# A nanobody against the tryptophan synthase alpha chain

This site on the tryptophan synthase alpha chain (TrpA) of Haloarcula marismortui poses a mixed chemical problem. A binder must fill a largely hydrophobic pocket that contains a glutamate, while satisfying exposed backbone and charged side chains around the rim. All structures and outcomes here come from computer prediction, and none has been checked by experiment.

Target sequence: MGLERAFADEPAFVPYLAAGDPNYEASLEYVEALARGGADVIELGLPFSEPIAEGKTIQNAIVRSLEAGMTPDRFFQFVEDLDVDVPLVCMTYYNLIYQYGEGDSESRSDSENASGETASQGPRPFVEKAAAVGIEGLVVPDLPGEEAGPLRTACDEFDLDLVFIVAPTTKGDRLERMLEQVSGYVYVQARLGVTGAREDVDDATEDSLARLSDWDVPKAVGFGIKTGAHAERIVSAGADGIIVGSALVDIVAEGHENGDSTDAVADRLEAKARELKEGALRGAAERPQPERT

Starting nanobody: EVQLVESGGGLVQAGGSLRLSCAASGSTFSDNRVGWYRQAPGKQRVVVASITSGGSTKYSNSVKGRFTISRDNAKNTVYLQMNSLKPEDTAVYYCARTYYGDYFPLFDHWGQGTQVTVSS

Predicted complex (target, then binder):
Amino acid sequence: MGLERAFADEPAFVPYLAAGDPNYEASLEYVEALARGGADVIELGLPFSEPIAEGKTIQNAIVRSLEAGMTPDRFFQFVEDLDVDVPLVCMTYYNLIYQYGEGDSESRSDSENASGETASQGPRPFVEKAAAVGIEGLVVPDLPGEEAGPLRTACDEFDLDLVFIVAPTTKGDRLERMLEQVSGYVYVQARLGVTGAREDVDDATEDSLARLSDWDVPKAVGFGIKTGAHAERIVSAGADGIIVGSALVDIVAEGHENGDSTDAVADRLEAKARELKEGALRGAAERPQPERT
Amino acid sequence: EVQLVESGGGLVQAGGSLRLSCAASGSTFSDNRVGWYRQAPGKQRVVVASITSGGSTKYSNSVKGRFTISRDNAKNTVYLQMNSLKPEDTAVYYCARTYYGDYFPLFDHWGQGTQVTVSS
Repeated sequence: MGLERAFADEPAFVPYLAAGDPNYEASLEYVEALARGGADVIELGLPFSEPIAEGKTIQNAIVRSLEAGMTPDRFFQFVEDLDVDVPLVCMTYYNLIYQYGEGDSESRSDSENASGETASQGPRPFVEKAAAVGIEGLVVPDLPGEEAGPLRTACDEFDLDLVFIVAPTTKGDRLERMLEQVSGYVYVQARLGVTGAREDVDDATEDSLARLSDWDVPKAVGFGIKTGAHAERIVSAGADGIIVGSALVDIVAEGHENGDSTDAVADRLEAKARELKEGALRGAAERPQPERT
Repeated sequence: EVQLVESGGGLVQAGGSLRLSCAASGSTFSDNRVGWYRQAPGKQRVVVASITSGGSTKYSNSVKGRFTISRDNAKNTVYLQMNSLKPEDTAVYYCARTYYGDYFPLFDHWGQGTQVTVSS
């Protein structure tokens, strides 16, 4: 049942979209188009309005979704309304997860302890609800491994994977402790950089994958992947999967700005997804003696 | 290995001011977004302010107009000037740098924090 299964037989393609961008109904169709295009896992961004959000493309996607009325409760309904057969992962920030438990009137218990601490339940209410609607994993970029204990405990209770992100700066004992806690897959960010400053993906990817070669967890590479050729090179270098966000969010943004129909944008998303998945499959075929099941 | 060191905390009366500093060793801040965060007793860590590599700033609503984030790249240091302090500002204050991910900011390291206590 774990997310590892998505990486078992062939390289996984893991697209991301901000849920509800540019609106609820269109976003449902866009996520379903990615599934038709060959997604093996879909990461759904739960929009969050704190000032730490980065990247103009993704920041604008979050704003479009929030202005169209996305909330945590609508996100959970969105997940229930999706008609897809692939595992879903929620990407959000720890403050939102924690605040859901404090402000969620639907999850509020009438039983209070003697200290009156009924409003603060930590991450458990969010994780319980996520599991109930069919979310299979969480990605929480702002949560350091040494502070992940309460979330790890909740995820274990409700059988959700907790996916960690490994950056080039994640080294030594910190890397080891993080990898001891990871489940599902690890998100490998192969390089550091600013938007628009791109280095040779193959060199940075090979270095990052070499650092992780002694760990048995599936390694999905994210950052700078826009084409099937990128996906092919990354998988041929040893990645177990690819993670793609901004390239797909750009398609949604451009369609919205141009006034394109939902069907036209969905067709472009499906075609891009197919290109990326096929590239990953070619990369796997280039490796010696791939196993088939 | 990168170390982030916060300093400048202390005890201050309501209405007073403090200036926090965040210095990095082992690498520079010049390419990074840097944020100040705080953790009040019994609460989770929340963002207070952030500043991009190019100097663009953002603030939480609870501190807007009272706090100012700034950076001095030559000294590899980010500051938080805190004015008109209130008891509700009592917390451990942390700095963190972020890297650009494809579709999210990535936080790689947190400092030990510096205690700010505002007495009424």

Residues are numbered sequentially along each chain, not by an antibody scheme. At the start, CDR3 places Y103 and F104 in the pocket, while framework R45 forms a salt bridge with target E147. Each round mutates the template, meaning the best design so far, and is judged against it. Mutations are always in the binder.

## CDR3 and the loops around the pocket

Round 1 combines R33A in CDR1 with F107Y in CDR3. R33 only grazes target P51, I52 and A53, while F107 rests on target D142. The result is a predicted gain, and both mutations enter the template. Y107 keeps the packing and adds a backbone hydrogen bond with target P141. That bond does not use the new hydroxyl, so removing the bulky arginine may matter as much.

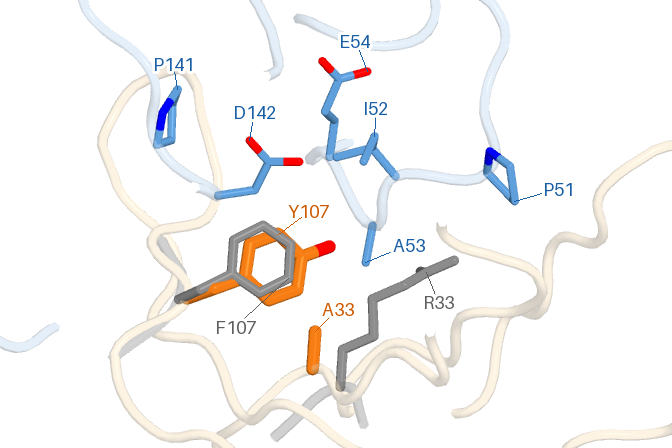
F107Y and R33A near target P51 to E54, P141 and D142, with old side chains gray, new ones orange and target residues blue. Each close-up shows one of several predicted models, with close polar atoms joined by dashes; the text goes by what most predictions agree on, which may be fewer bonds.

Round 2 makes D31L, S50W, Y103M and H109W. D31 has no steady partner, S50 hydrogen-bonds to the backbone of target P51, and H109 touches target T169. Y103 sits among target Y16, I58, M91, Y187, I243 and G245 and hydrogen-bonds to target E43. A large predicted loss follows, with no reliable pose to inspect. Losing the pocket tyrosine is a plausible cause, though either tryptophan could also crowd the rim.

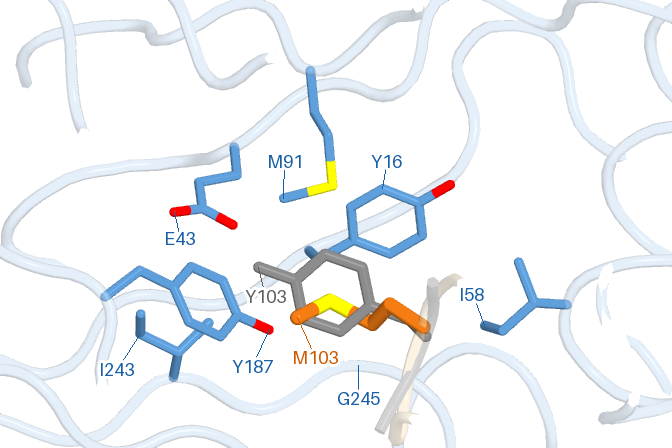
Y103M with target Y16, E43, I58, M91 and Y187.

Round 3 tries S50V, P105T and Y107F. S50 contacts target P51 and A53, P105 lies along target I52 to E54, and Y107 meets target P141 and D142. The prediction is essentially unchanged, so the template stays. T105 hydrogen-bonds to target A53, E54 and Y93, and F107 also reaches Y93. These additions may be offset by the backbone bonds to the target that S50 and K58 no longer supply.

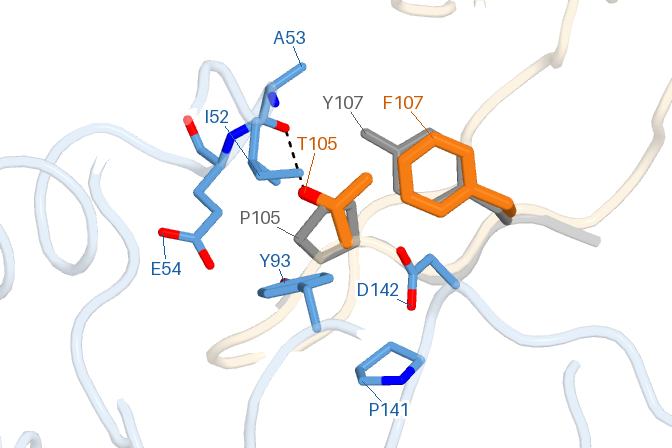
P105T and Y107F with target A53, E54, Y93 and D142.

Round 4 repeats S50V, P105T and Y107F and adds S27F, at a CDR1 position with no steady target contact. This set brings a predicted gain and becomes the template. V50 lies against target I52 and A53, and T105 again bonds to target A53, E54 and Y93. Only S27F separates this design from the previous one, yet F27 finds no partner, so its effect is presumably indirect.

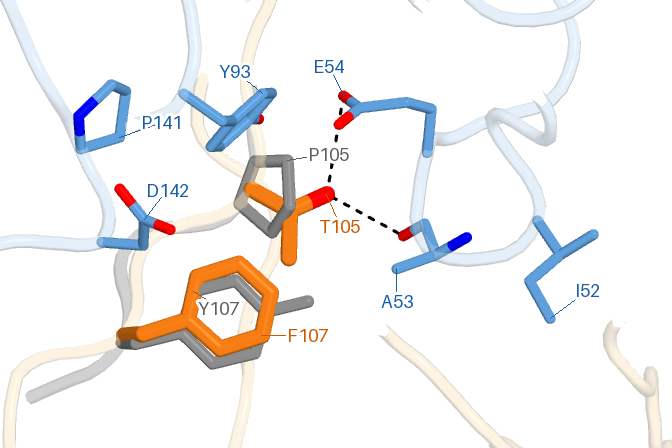
P105T and Y107F beside target I52 to E54, Y93, P141 and D142.

## CDR1 and the middle of CDR3

Round 5 pairs F27S with V34M, both at positions without a lasting target contact. The predicted loss is large. Neither new residue engages the target, while V50 shifts from target A53 to P51. The contacts do not explain the size of the effect.

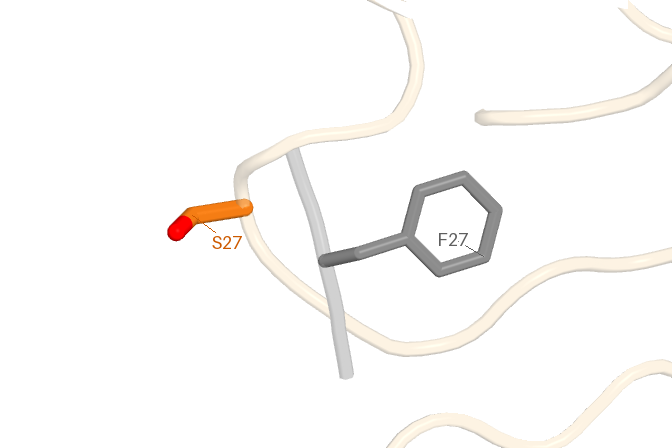
F27S, with the old binder laid onto the new pose and no target residue close enough to draw.

Round 6 makes L106Y alone, replacing a leucine that sits against target P141 and I165. It produces a large predicted loss. The tyrosine keeps both contacts and hydrogen-bonds to the backbone of target A167, but the framework loses its salt bridge to target E147 and its Q44 packing against target Y94 and Y98. The larger ring probably fits only by displacing the nanobody.

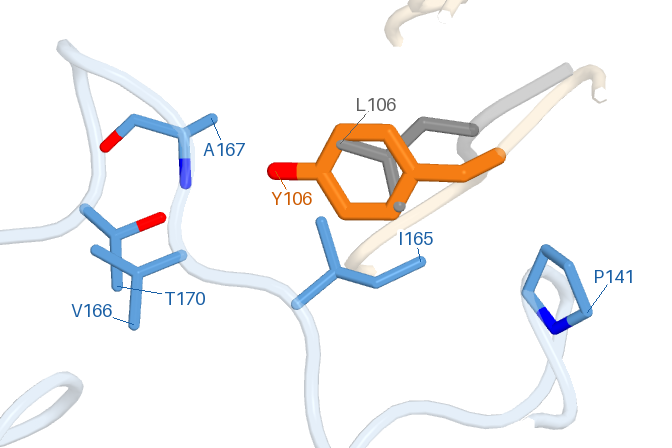
L106Y with target P141, I165, V166, A167 and T170.

Round 7 tests A33H, where the alanine has no steady target contact. A predicted gain carries H33 into the template. The histidine just brushes target V194, and other contacts are unchanged. The benefit belongs to this mutation, but so light a touch hardly explains it; the ring may help support the neighboring binder loops.

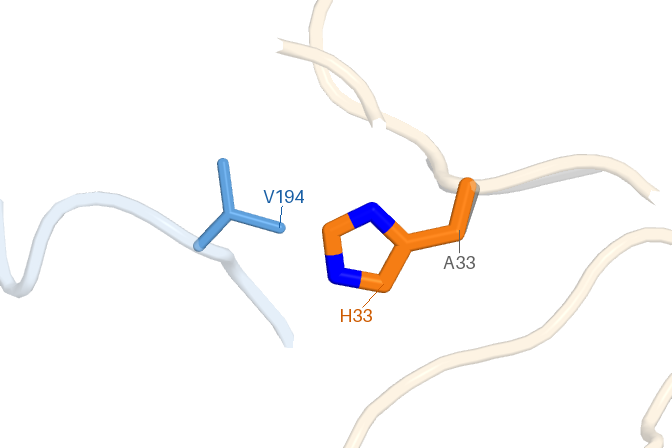
A33H beside target V194.

Round 8 combines N32Y with H33A. N32 has no regular partner, and H33 grazes target V194. The pair gives a large predicted loss. Y32 hydrogen-bonds to target R191, but framework K43 loses a salt bridge to target E102. Undoing the preceding gain likely contributes, and the tyrosine may also shift the pose.

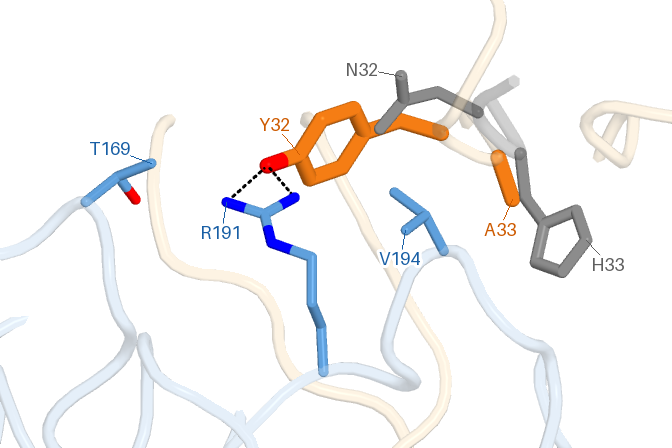
N32Y and H33A with target T169, R191 and V194.

Round 9 again removes the histidine near target V194 through H33A, now with V34M at a noncontacting position. The outcome is a predicted loss. Neither new side chain holds a target contact, and Y99 leaves target L192. Giving up H33 may be enough to account for this.

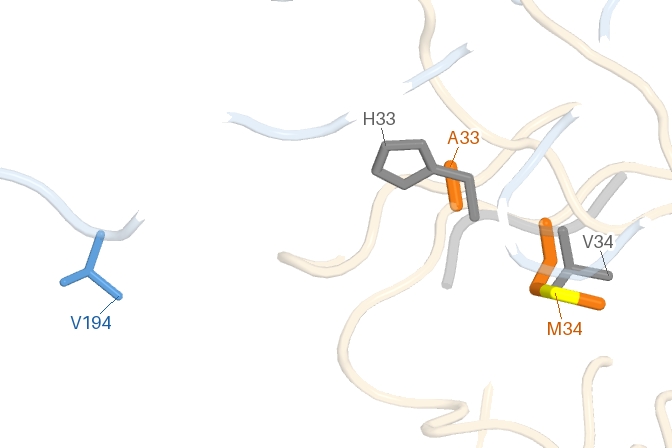
H33A and V34M with target V194.

Round 10 makes K58Y, T105H and F107Y. In CDR2, K58 touches target I52 and hydrogen-bonds to target Q59. T105 bonds to target A53, E54 and Y93, and F107 lies against target Y93 and D142. Together the mutations cause a large predicted loss. Y58 touches only target A53, and H105 keeps the bonds involving backbone but drops the side-chain bond to target E54. Two added rings may be too much bulk along this target loop.

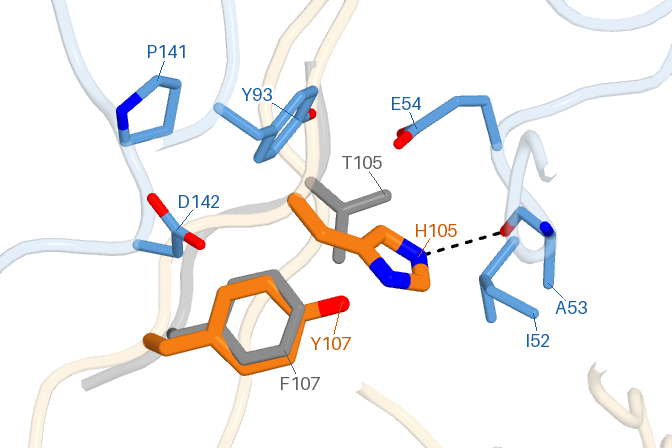
T105H and F107Y with target A53, E54, Y93 and D142.

Round 11 joins H33A to L106H, changing residues that contact target V194 and I165, respectively. This is a predicted loss. H106 stays on target I165 and bonds to the backbone of target P141, while Y100 comes away from target E54 and G55. Since alanine at 33 is already disfavored, the effect of H106 itself is uncertain.

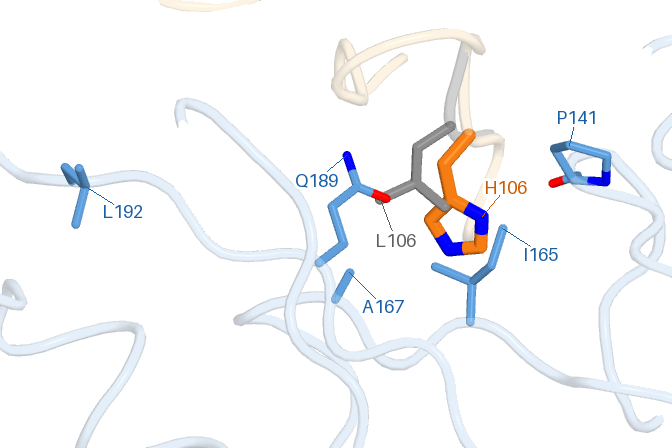
L106H with target P141, I165, A167, Q189 and L192.

Round 12 introduces D31I, V50F and L106I. D31 skims target V194, V50 touches target A53, and L106 touches target I165. The prediction holds level, and the template is retained. F50 adds target I52, while I106 moves to target Q189 and L192. An aliphatic residue of leucine's size therefore seems acceptable at 106.

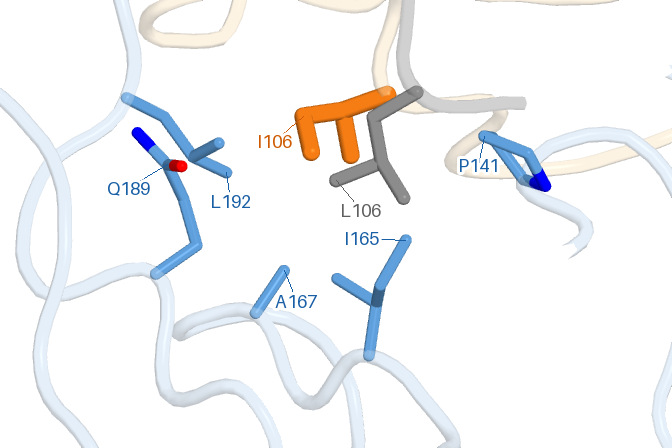
L106I with target I165, Q189 and L192.

## The end of CDR3, the pocket and the periphery

Round 13 brings together F27S, V34M and H109Y. None of the outgoing residues has a steady target contact in this template. The combination yields a predicted gain, and all three are carried forward. Y109 hydrogen-bonds to the backbone of target T169 and both packs against and bonds to target R174. It is the likely source, because the other two mutations lost heavily in round 5, although that comparison is imperfect since H33 was then absent.

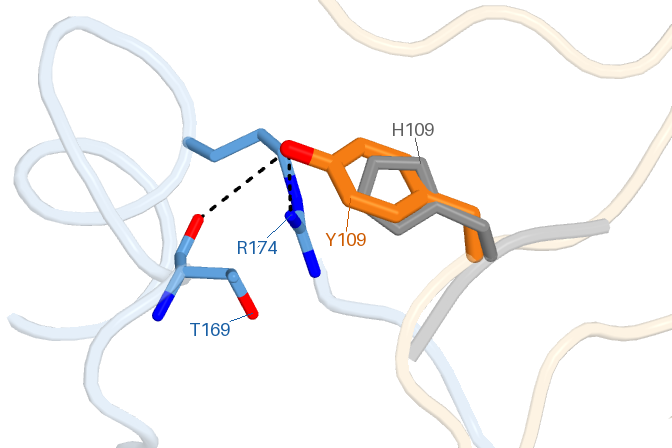
H109Y with target T169 and R174.

Round 14 tries S56D and F107Y. S56 in CDR2 has no steady partner, and F107 rests on target D142. A predicted loss results. D56 makes no contact and Y107 adds none, while hydrogen bonds from K58 to target Q59 and from Y100 to target Q189 disappear. Extra negative charge may be unwelcome near this acidic target, but the two mutations are not separated.

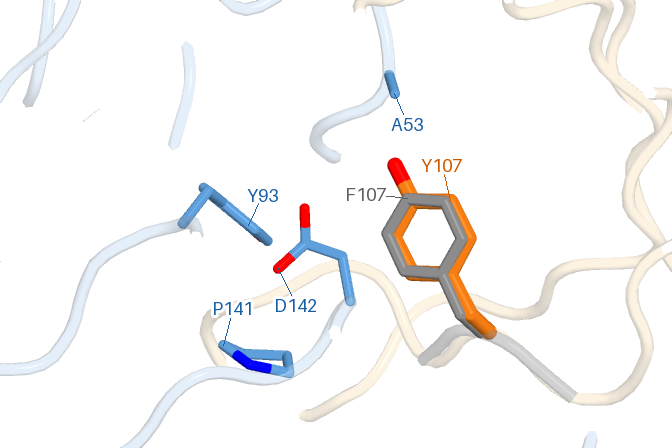
F107Y with target A53, Y93, P141 and D142.

Round 15 makes D31Q and Y103I. D31 lightly touches target V194, while Y103 fills the pocket and bonds to target E43. Here the predicted loss is large. Q31 reaches target R191 and L192, but I103 retains only target Y16, M91 and G245. Isoleucine, like the earlier methionine, lacks both the ring and the hydroxyl, which probably leaves the pocket underfilled and its glutamate without a binder partner.

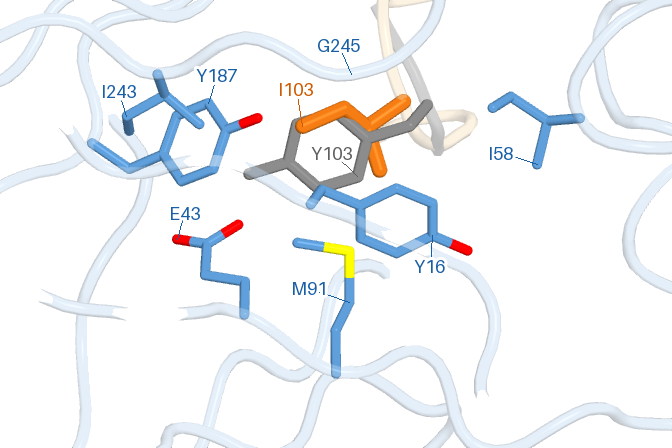
Y103I with target Y16, E43, I58, M91, Y187, I243 and G245.

Round 16 couples N32D, at a noncontacting position, with F107Y, over target D142. The design shows a predicted loss. D32 finds no partner, and although Y107 adds target Y93, K58 again loses target Q59. Either the added charge or the unpaired hydroxyl could be responsible.

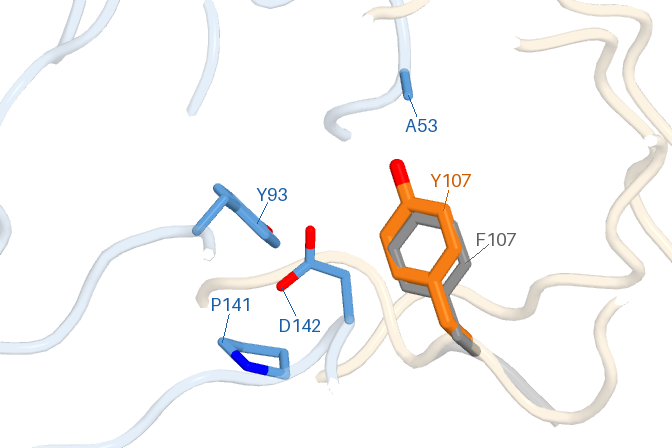
F107Y beside target A53, Y93, P141 and D142.

Round 17 combines N32A, S56D and F107Y; of the old residues, only F107 contacts the target, at D142. The predicted loss is slight. Y107 keeps that contact, while A32 and D56 make none. Relative to round 14, N32A appears to soften the loss, for reasons the contacts leave unclear.

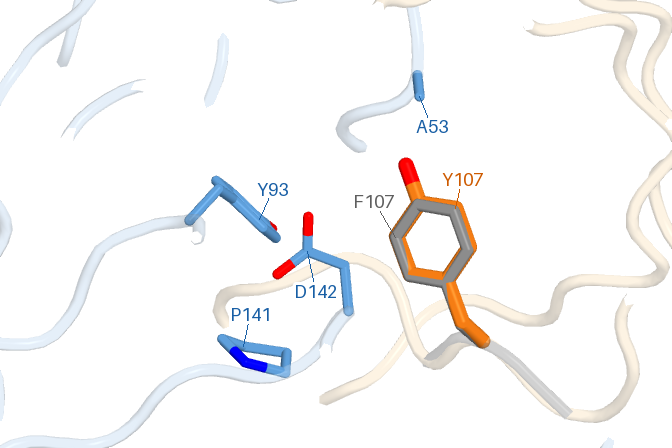
F107Y shown with target A53, Y93, P141 and D142.

## The whole interface

The best design is the template from round 13, which differs from the start by R33H, V34M, S50V, P105T and H109Y. It represents a large predicted gain over the starting nanobody, and its interface is modelled with confidence.

Final nanobody: EVQLVESGGGLVQAGGSLRLSCAASGSTFSDNHMGWYRQAPGKQRVVVAVITSGGSTKYSNSVKGRFTISRDNAKNTVYLQMNSLKPEDTAVYYCARTYYGDYFTLFDYWGQGTQVTVSS

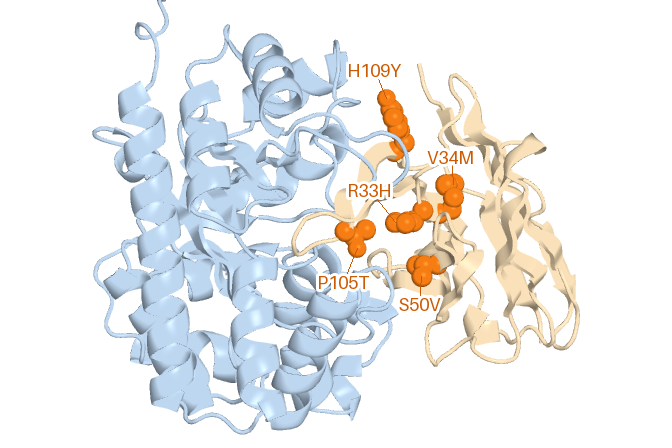
The final complex, with the target pale blue, the binder pale orange and side chains that differ from the start as orange spheres.

The predictions favor an interface carried by CDR3, with a tyrosine at 103 that fills the pocket and hydrogen-bonds to target E43. Binder D102, F104 and D108 and framework Q44 and R45 also contact the target in both the first and final designs, though they are never varied.

Around the rim, the favored design has a small hydrogen-bonding threonine at 105, a hydrophobic residue at 50, lysine at 58 and an aliphatic side chain at 106. Tyrosine at 109 engages target T169 and R174. These preferences mostly rest on combined mutations, whereas histidine beats alanine at 33 in a direct comparison. Phenylalanine is the safer choice at 107, since tyrosine accompanies one early gain and then only losses.

The predictions argue against nonaromatic replacements at 103, tyrosine at 106, rings at both 58 and 105 and, more tentatively, added acids at 32 or 56. A new local hydrogen bond is not enough to recommend a mutation, as several of the largest predicted losses gain one while giving up framework contacts.